# Side-chain swaps in a minibinder against a bacterial DNA base-flipping protein

The target is a DNA base-flipping protein from bacteria.

Target sequence: MDNHDSFPQRVYQIVAAIPEGYVTTYGEIAALAGSPRAARQVGGVLKRLPEGSRLPWHRVVNRQGVISLTGPDLQRQRQALLSEGVMVSGDGHIDMLRYRWRY

Starting minibinder: QFNFEEEEVLSDEELDELAKELGLDDEDLADAIIMIDSAEKTMSEDEVIKEIIRLGRKRGNLAKAKYAVDLFRRKRAQ

All structures here are computed rather than measured, so every effect on binding is a prediction too.

## E27D and D28L

The first variant combines E27D and D28L, and the predicted effect is strongly negative. In the starting design, Glu27 and Asp28 on binder helix 2 both form salt bridges with target Arg63, and Glu27 hydrogen-bonds to the backbone of target Gly27. The variant has no reliable placement on the target. Plausibly, aspartate is too short at position 27, or leucine removes a useful charge at 28. The starting sequence remains the working design.

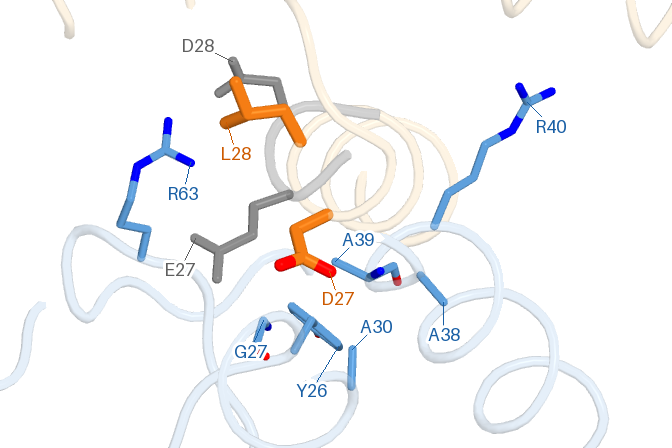
E27D and D28L are overlaid on the earlier pose near target Gly27 and Arg63, with old side chains gray, new ones orange and target residues blue. Throughout, dashed lines are the polar contacts of just the one model drawn; some don't hold up in repeat predictions, and the text doesn't count them.

## D31H and I34L

Swapping in D31H and I34L has a strongly negative predicted effect. On helix 2, binder Asp31 hydrogen-bonds to target Asn62 and Ser68, while binder Ile34 nestles against target Tyr26, Gly43, Ser68 and Leu69. The new binding mode is uncertain. A histidine ring may fit poorly at the small polar site, but this pair cannot separate the swaps.

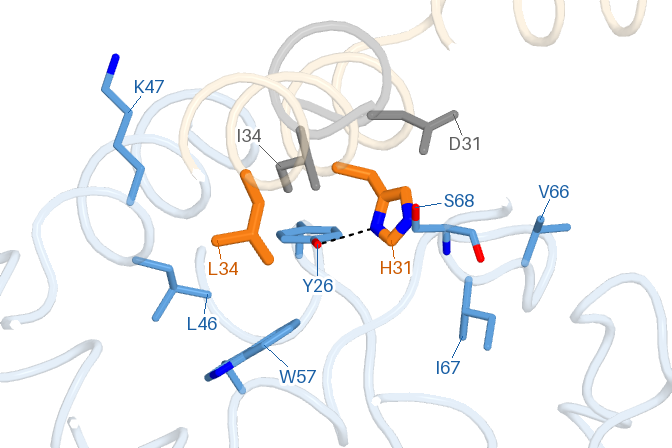
D31H and I34L appear with target Tyr26, Val66, Ile67 and Ser68.

## D31Q and K41N

For D31Q with K41N, the prediction is again strongly negative, and no dependable complex emerges. Glutamine puts a longer, neutral side chain where binder Asp31 meets target Asn62 and Ser68. Farther along helix 2, asparagine cannot reproduce the salt bridge from Lys41 to target Asp73. Either change could account for the result.

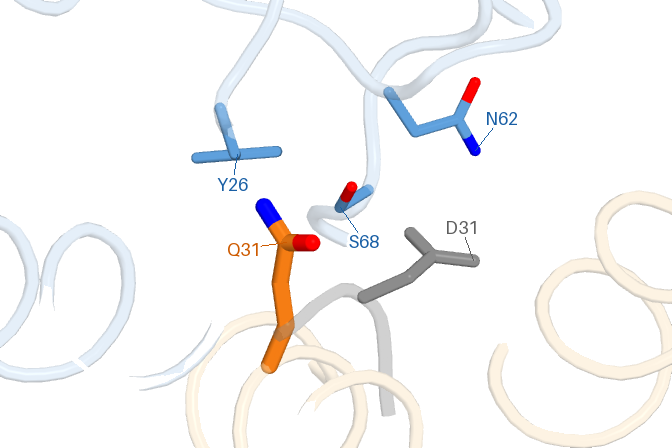
D31Q is superimposed on the earlier pose beside target Tyr26, Asn62 and Ser68.

## I34Y and S38A

Together, I34Y and S38A have a large negative predicted effect. Tyrosine may be too bulky for the space binder Ile34 fills beside target Tyr26. Alanine lacks the hydroxyl of binder Ser38, which hydrogen-bonds to target Thr70 and Asp73. Both explanations are inferences, since the variant's position on the target is unresolved.

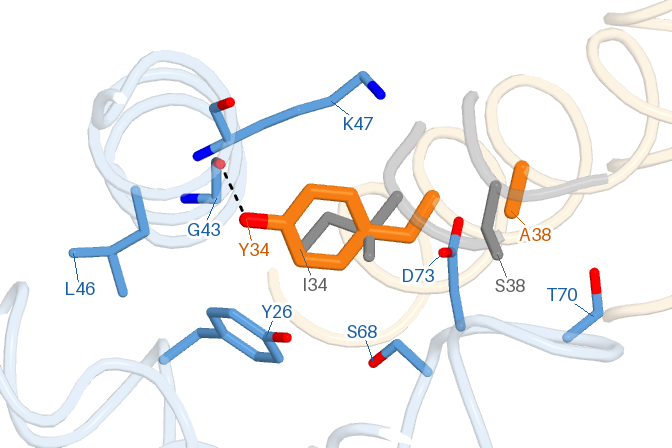
I34Y and S38A are shown among target Tyr26, Gly43, Thr70 and Asp73.

## E5D and K20E

The predicted effect of E5D with K20E is positive. Binder position 5 lies in a loop and position 20 in helix 1, and neither holds a lasting contact with the target before or after. Elsewhere, binder Ala30 comes to rest against target Ala39. Added negative charge may suit this arginine-rich site, though the contacts do not explain the gain. Both swaps enter the working design.

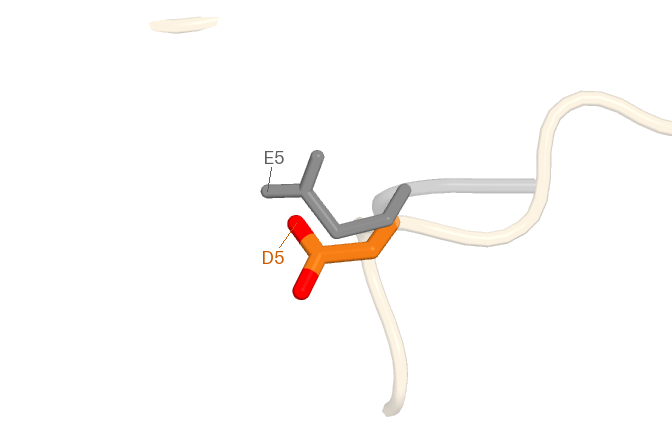
E5D is shown with no target residue near enough to draw.

## E27I, D28K and K58T

Combining E27I, D28K and K58T gives a strongly negative prediction. All the replaced binder residues form salt bridges: Glu27 and Asp28 with target Arg63, and Lys58, on helix 3, with target Asp91. The variant cannot be placed with confidence. None of its new side chains can preserve those pairings, and binder Lys28 may repel the arginine.

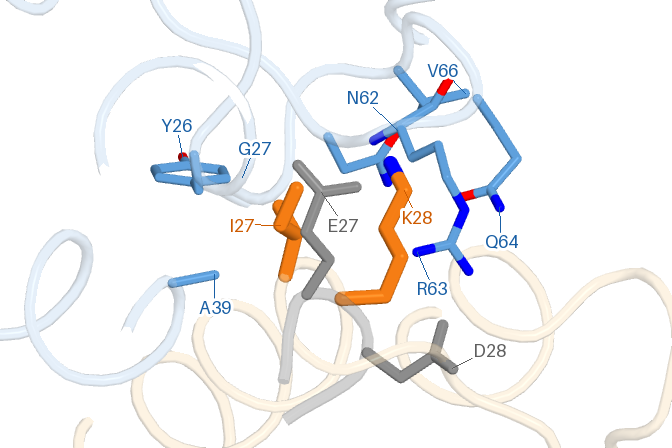
E27I and D28K are laid over the earlier pose near target Gly27, Ala39 and Arg63.

## N3D, D26S and R59N

With N3D, D26S and R59N, the predicted effect is negative. On helix 2, binder Asp26 leans against target Arg37, whereas serine hydrogen-bonds to that residue's backbone. On helix 3, binder Arg59 grazes target Val66, Ile67, Asp91 and His93, while asparagine reaches only His93. Binder loop position 3 has no stable contact either way. These modest changes identify no clear cause, and the swaps are set aside.

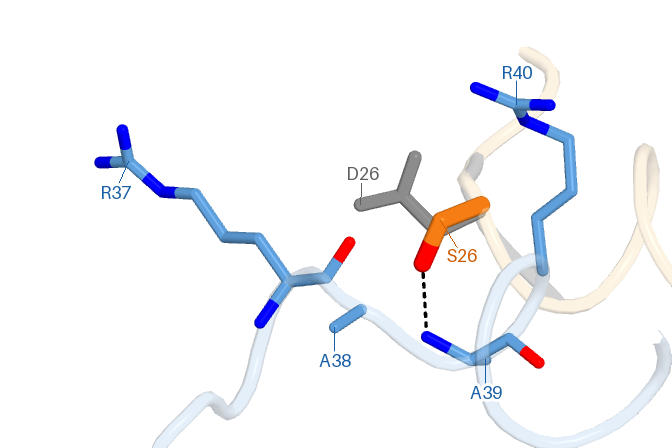
D26S sits beside target Arg37, Ala38, Ala39 and Arg40.

## D25R and I34L

The pair D25R and I34L is predicted to be roughly neutral. Binder loop residue Asp25 forms a salt bridge with target Arg63, and arginine lies against it instead, despite their like charges. Binder Leu34 keeps isoleucine's neighbors except target Leu69. Binder Glu27 loses a hydrogen bond to target Thr25, but binder Asp26 gains hydrogen bonds to the backbone of target Ala39 and Arg40 and a salt bridge with Arg40, perhaps compensating.

The working design is unchanged. Tolerance of leucine here suggests that histidine was the main problem in the D31H and I34L variant.

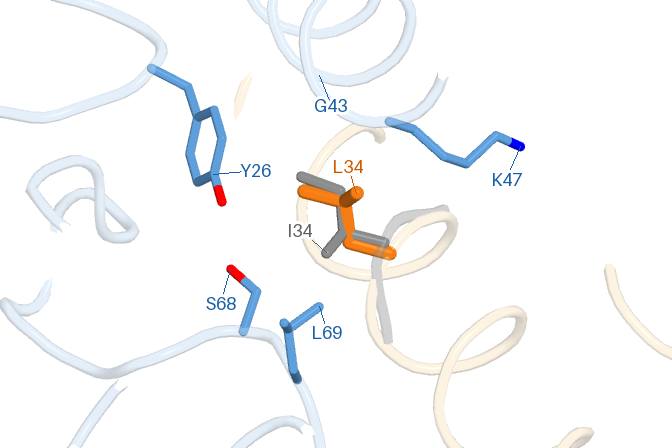
I34L is drawn with target Tyr26, Gly43, Ser68 and Leu69.

## V9F and M35L

V9F and M35L leave predicted binding about the same. Binder Met35 on helix 2 only brushes target Ser68 and Thr70, whereas leucine packs against Thr70. That threonine gains a hydrogen bond with binder Glu51 while giving up hydrogen bonds with binder Ser38 and Ala39, possibly an even trade. Binder loop position 9 finds no steady partner. Neither swap is kept.

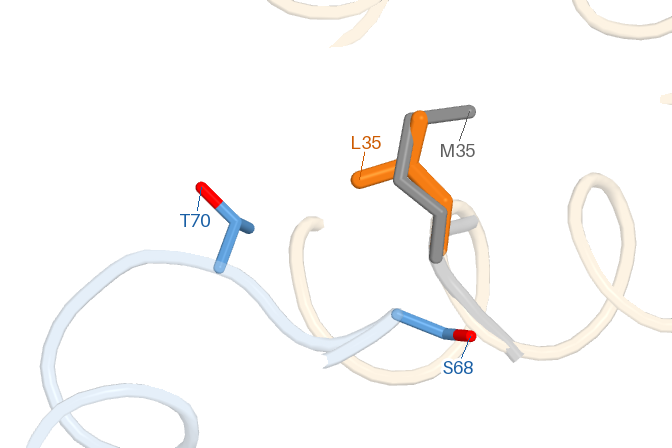
M35L appears next to target Ser68 and Thr70.

## E27R, D37W and K64N

A variant carrying E27R, D37W and K64N has a strongly negative predicted effect, with no trustworthy bound arrangement. E27R reverses a charge facing target Arg63. Tryptophan cannot keep the salt bridge from binder Asp37 to target Lys47. Binder Lys64, on helix 4, only skims target Gln64, so the helix 2 swaps are the likelier causes.

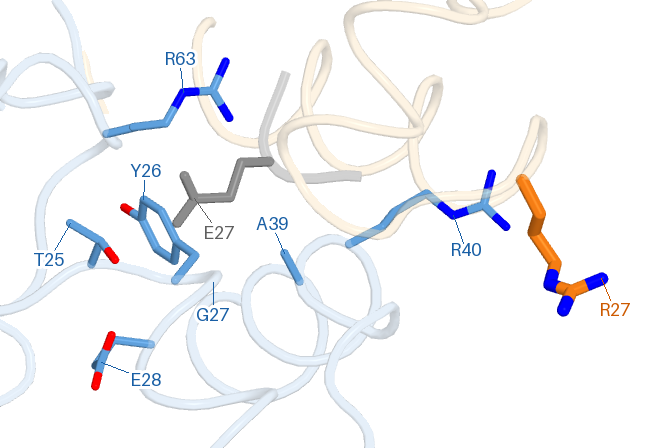
E27R is placed on the earlier pose among target Thr25, Gly27, Ala39 and Arg63.

## D28A and A39S

The prediction for D28A with A39S is strongly negative. Alanine removes the carboxylate that binder Asp28 offers target Arg63. Binder Ala39 hydrogen-bonds to target Thr70 through its backbone, which serine could in principle still do. The lost charge is the simpler explanation, but without a reliable model of the complex, serine cannot be cleared.

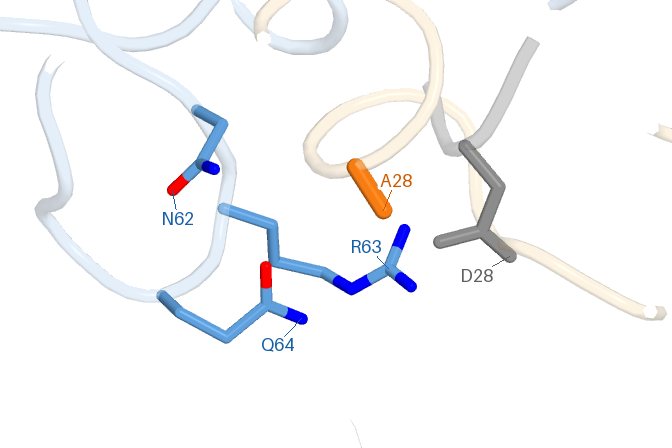
D28A is overlaid on the earlier pose by target Asn62, Arg63 and Gln64.

## I33D, K64Q and D70L

Introducing I33D, K64Q and D70L has a positive predicted effect. Binder Ile33 on helix 2 rests against target Arg40, and aspartate keeps that packing while adding a salt bridge. On helix 4, Gln64 gives up a faint contact with target Gln64, position 70 still has no steady target partner, and Tyr67 gains a hydrogen bond to target Arg40. Binder Glu27 loses its hydrogen bond to target Thr25.

Giving the arginine polar partners is a plausible source of the gain, although no swap is tested alone. All three join the working design.

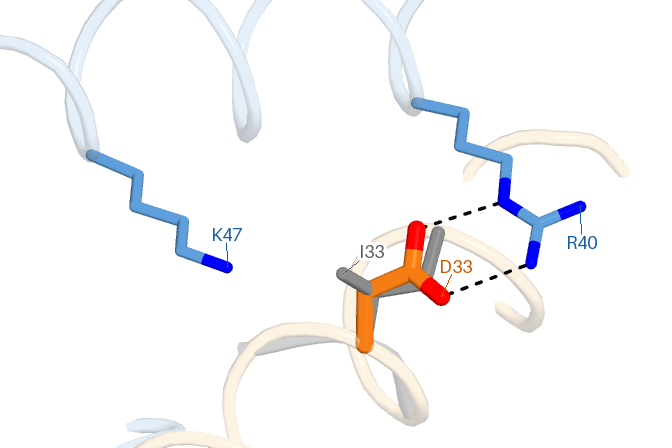
I33D is shown with target Arg40 and Lys47.

## D26S and S38A

Pairing D26S with S38A produces a large negative predicted effect. In the working design, Asp26 lies against target Arg37 and Ala39, and Ser38 hydrogen-bonds to target Thr70 and Asp73. The new contacts are too uncertain to read. S38A has now appeared in two poor variants, which suggests that the hydroxyl matters without proving it.

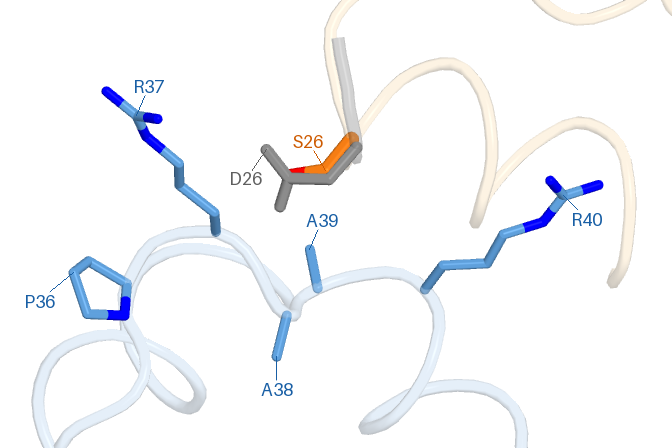
D26S lies along the target stretch from Pro36 to Arg40.

## D26Q and I34S

For D26Q and I34S, the predicted effect is strongly negative. Binder Gln26 keeps contact with target Ala39 but loses Arg37. Binder Ser34 retains target Ser68 but loses isoleucine's packing against Tyr26 and Leu69, suggesting that a small polar residue underfills this patch. Binder Ser38 and Ala39 also lose hydrogen bonds to target Thr70. New packing around target Asp73 and a hydrogen bond from binder Glu51 to target Thr70 apparently do not compensate.

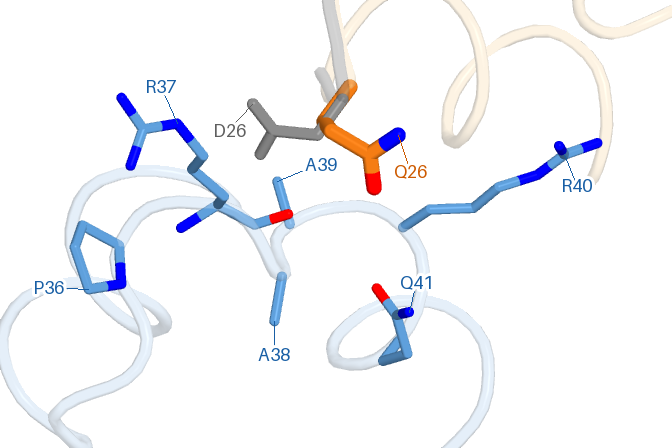
D26Q appears near target Arg37, Ala39 and Arg40.

## E27S and E51S

E27S and E51S together give a strongly negative prediction, and the bound geometry is unresolved. Binder Glu27 hydrogen-bonds to the backbone of target Gly27 and Arg63 and packs against target Ala39, a reach serine probably cannot match. Binder Glu51 on helix 3 has only a glancing contact with target Thr70, making E27S the likelier cause.

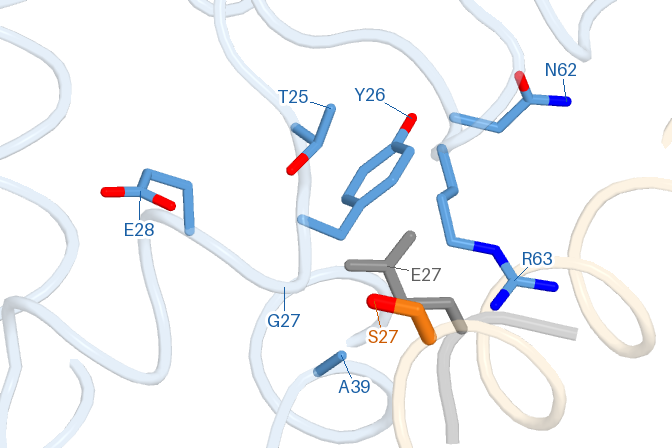
E27S is drawn among target Thr25, Gly27, Ala39 and Arg63.

## D26S and D37Y

When D26S accompanies D37Y, the predicted effect is positive. Where binder Asp26 only packs against target Arg37 and Ala39, serine hydrogen-bonds to their backbones, and its own backbone bonds to that of target Arg40. Binder Tyr37 gives up aspartate's salt bridge with target Lys47 but still lies against it, and an aromatic ring may suit lysine's long hydrocarbon stem. Binder Ala30 shifts from target Ala39 and Arg40 to Tyr26, binder Ile34 meets target Gly43, and binder Glu27 regains its hydrogen bond to target Thr25.

Because D26S also occurs in two poorer variants, the gain may depend on tyrosine or on the combination. The working design takes both swaps.

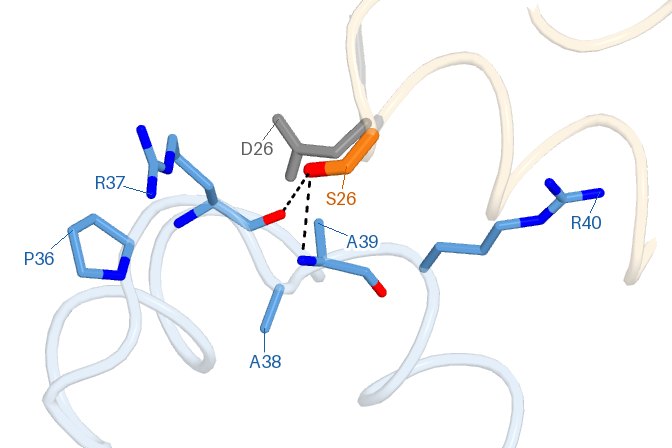
D26S is pictured with target Arg37, Ala39 and Arg40.

## L29Q, D33W and T42V

The swaps L29Q, D33W and T42V, all in helix 2, have a strongly negative predicted effect. Binder Gln29 keeps leucine's packing against target Arg40 and adds a hydrogen bond, while binder Val42 loses a slight touch with target Pro72. Binder Trp33 contacts target Arg40 and Lys47 but forfeits aspartate's salt bridge. Target Arg40 also loses its hydrogen bond with binder Tyr67 and pairs with binder Asp16. Disturbing this arginine's partners may cost more than the added packing returns. The swaps are not kept.

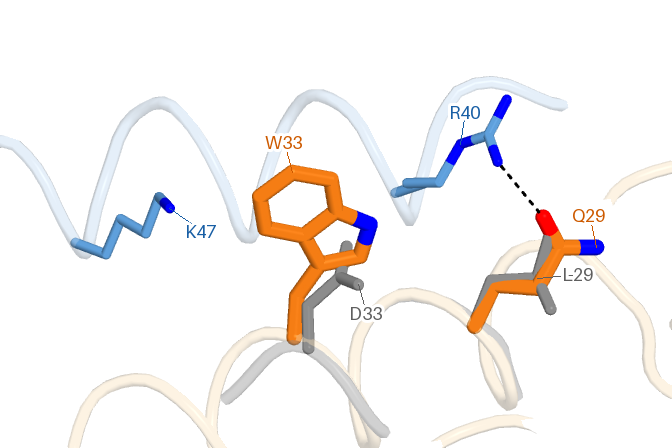
D33W and L29Q are shown beside target Arg40 and Lys47.

## The resulting design

The best design overall carries E5D, K20E, D26S, I33D, D37Y, K64Q and D70L. Their combined predicted effect relative to the start is strongly positive, and the interface is modeled with confidence.

Final sequence: QFNFDEEEVLSDEELDELAEELGLDSEDLADADIMIYSAEKTMSEDEVIKEIIRLGRKRGNLAQAKYAVLLFRRKRAQ

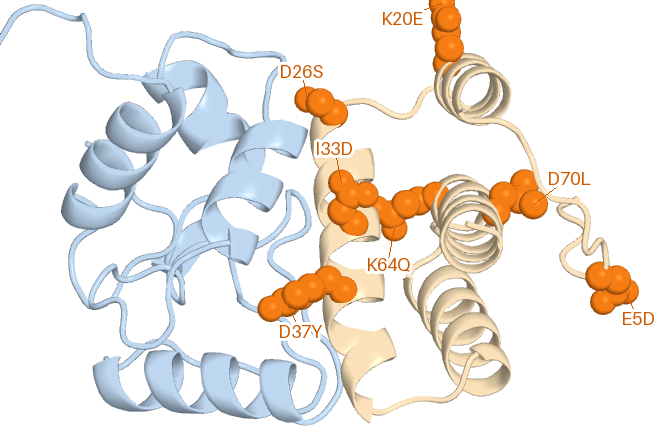
The whole final complex shows the target in pale blue, the binder in pale orange and side chains that differ from the start as orange spheres.

## What this target wants from a binder

The predictions favor an interface carried by binder helix 2, with acidic side chains facing the target's arginines. Binder Glu27 and Asp28 pair with target Arg63, and binder Asp33, supported by Leu29 and Tyr67, engages target Arg40. Because swaps always come in groups, each positional preference is an inference.

Along the same helix, the models favor Asp31 for hydrogen bonding to target Asn62 and Ser68, a medium aliphatic residue at binder position 34 against target Tyr26, and a small hydroxyl at binder position 38 for target Thr70 and Asp73. Binder Ser26 and Tyr37 are favored as a pair. Binder Lys41 and Lys58 supply salt bridges to target Asp73 and Asp91, while binder positions 25 and 35 appear more forgiving.

The predictions argue against shortening, neutralizing or reversing binder Glu27, removing the acids at 28 and 31, and deleting the hydroxyl at 38. They also disfavor the variants with tryptophan at 33, or with a residue as small as serine or as large as tyrosine at 34.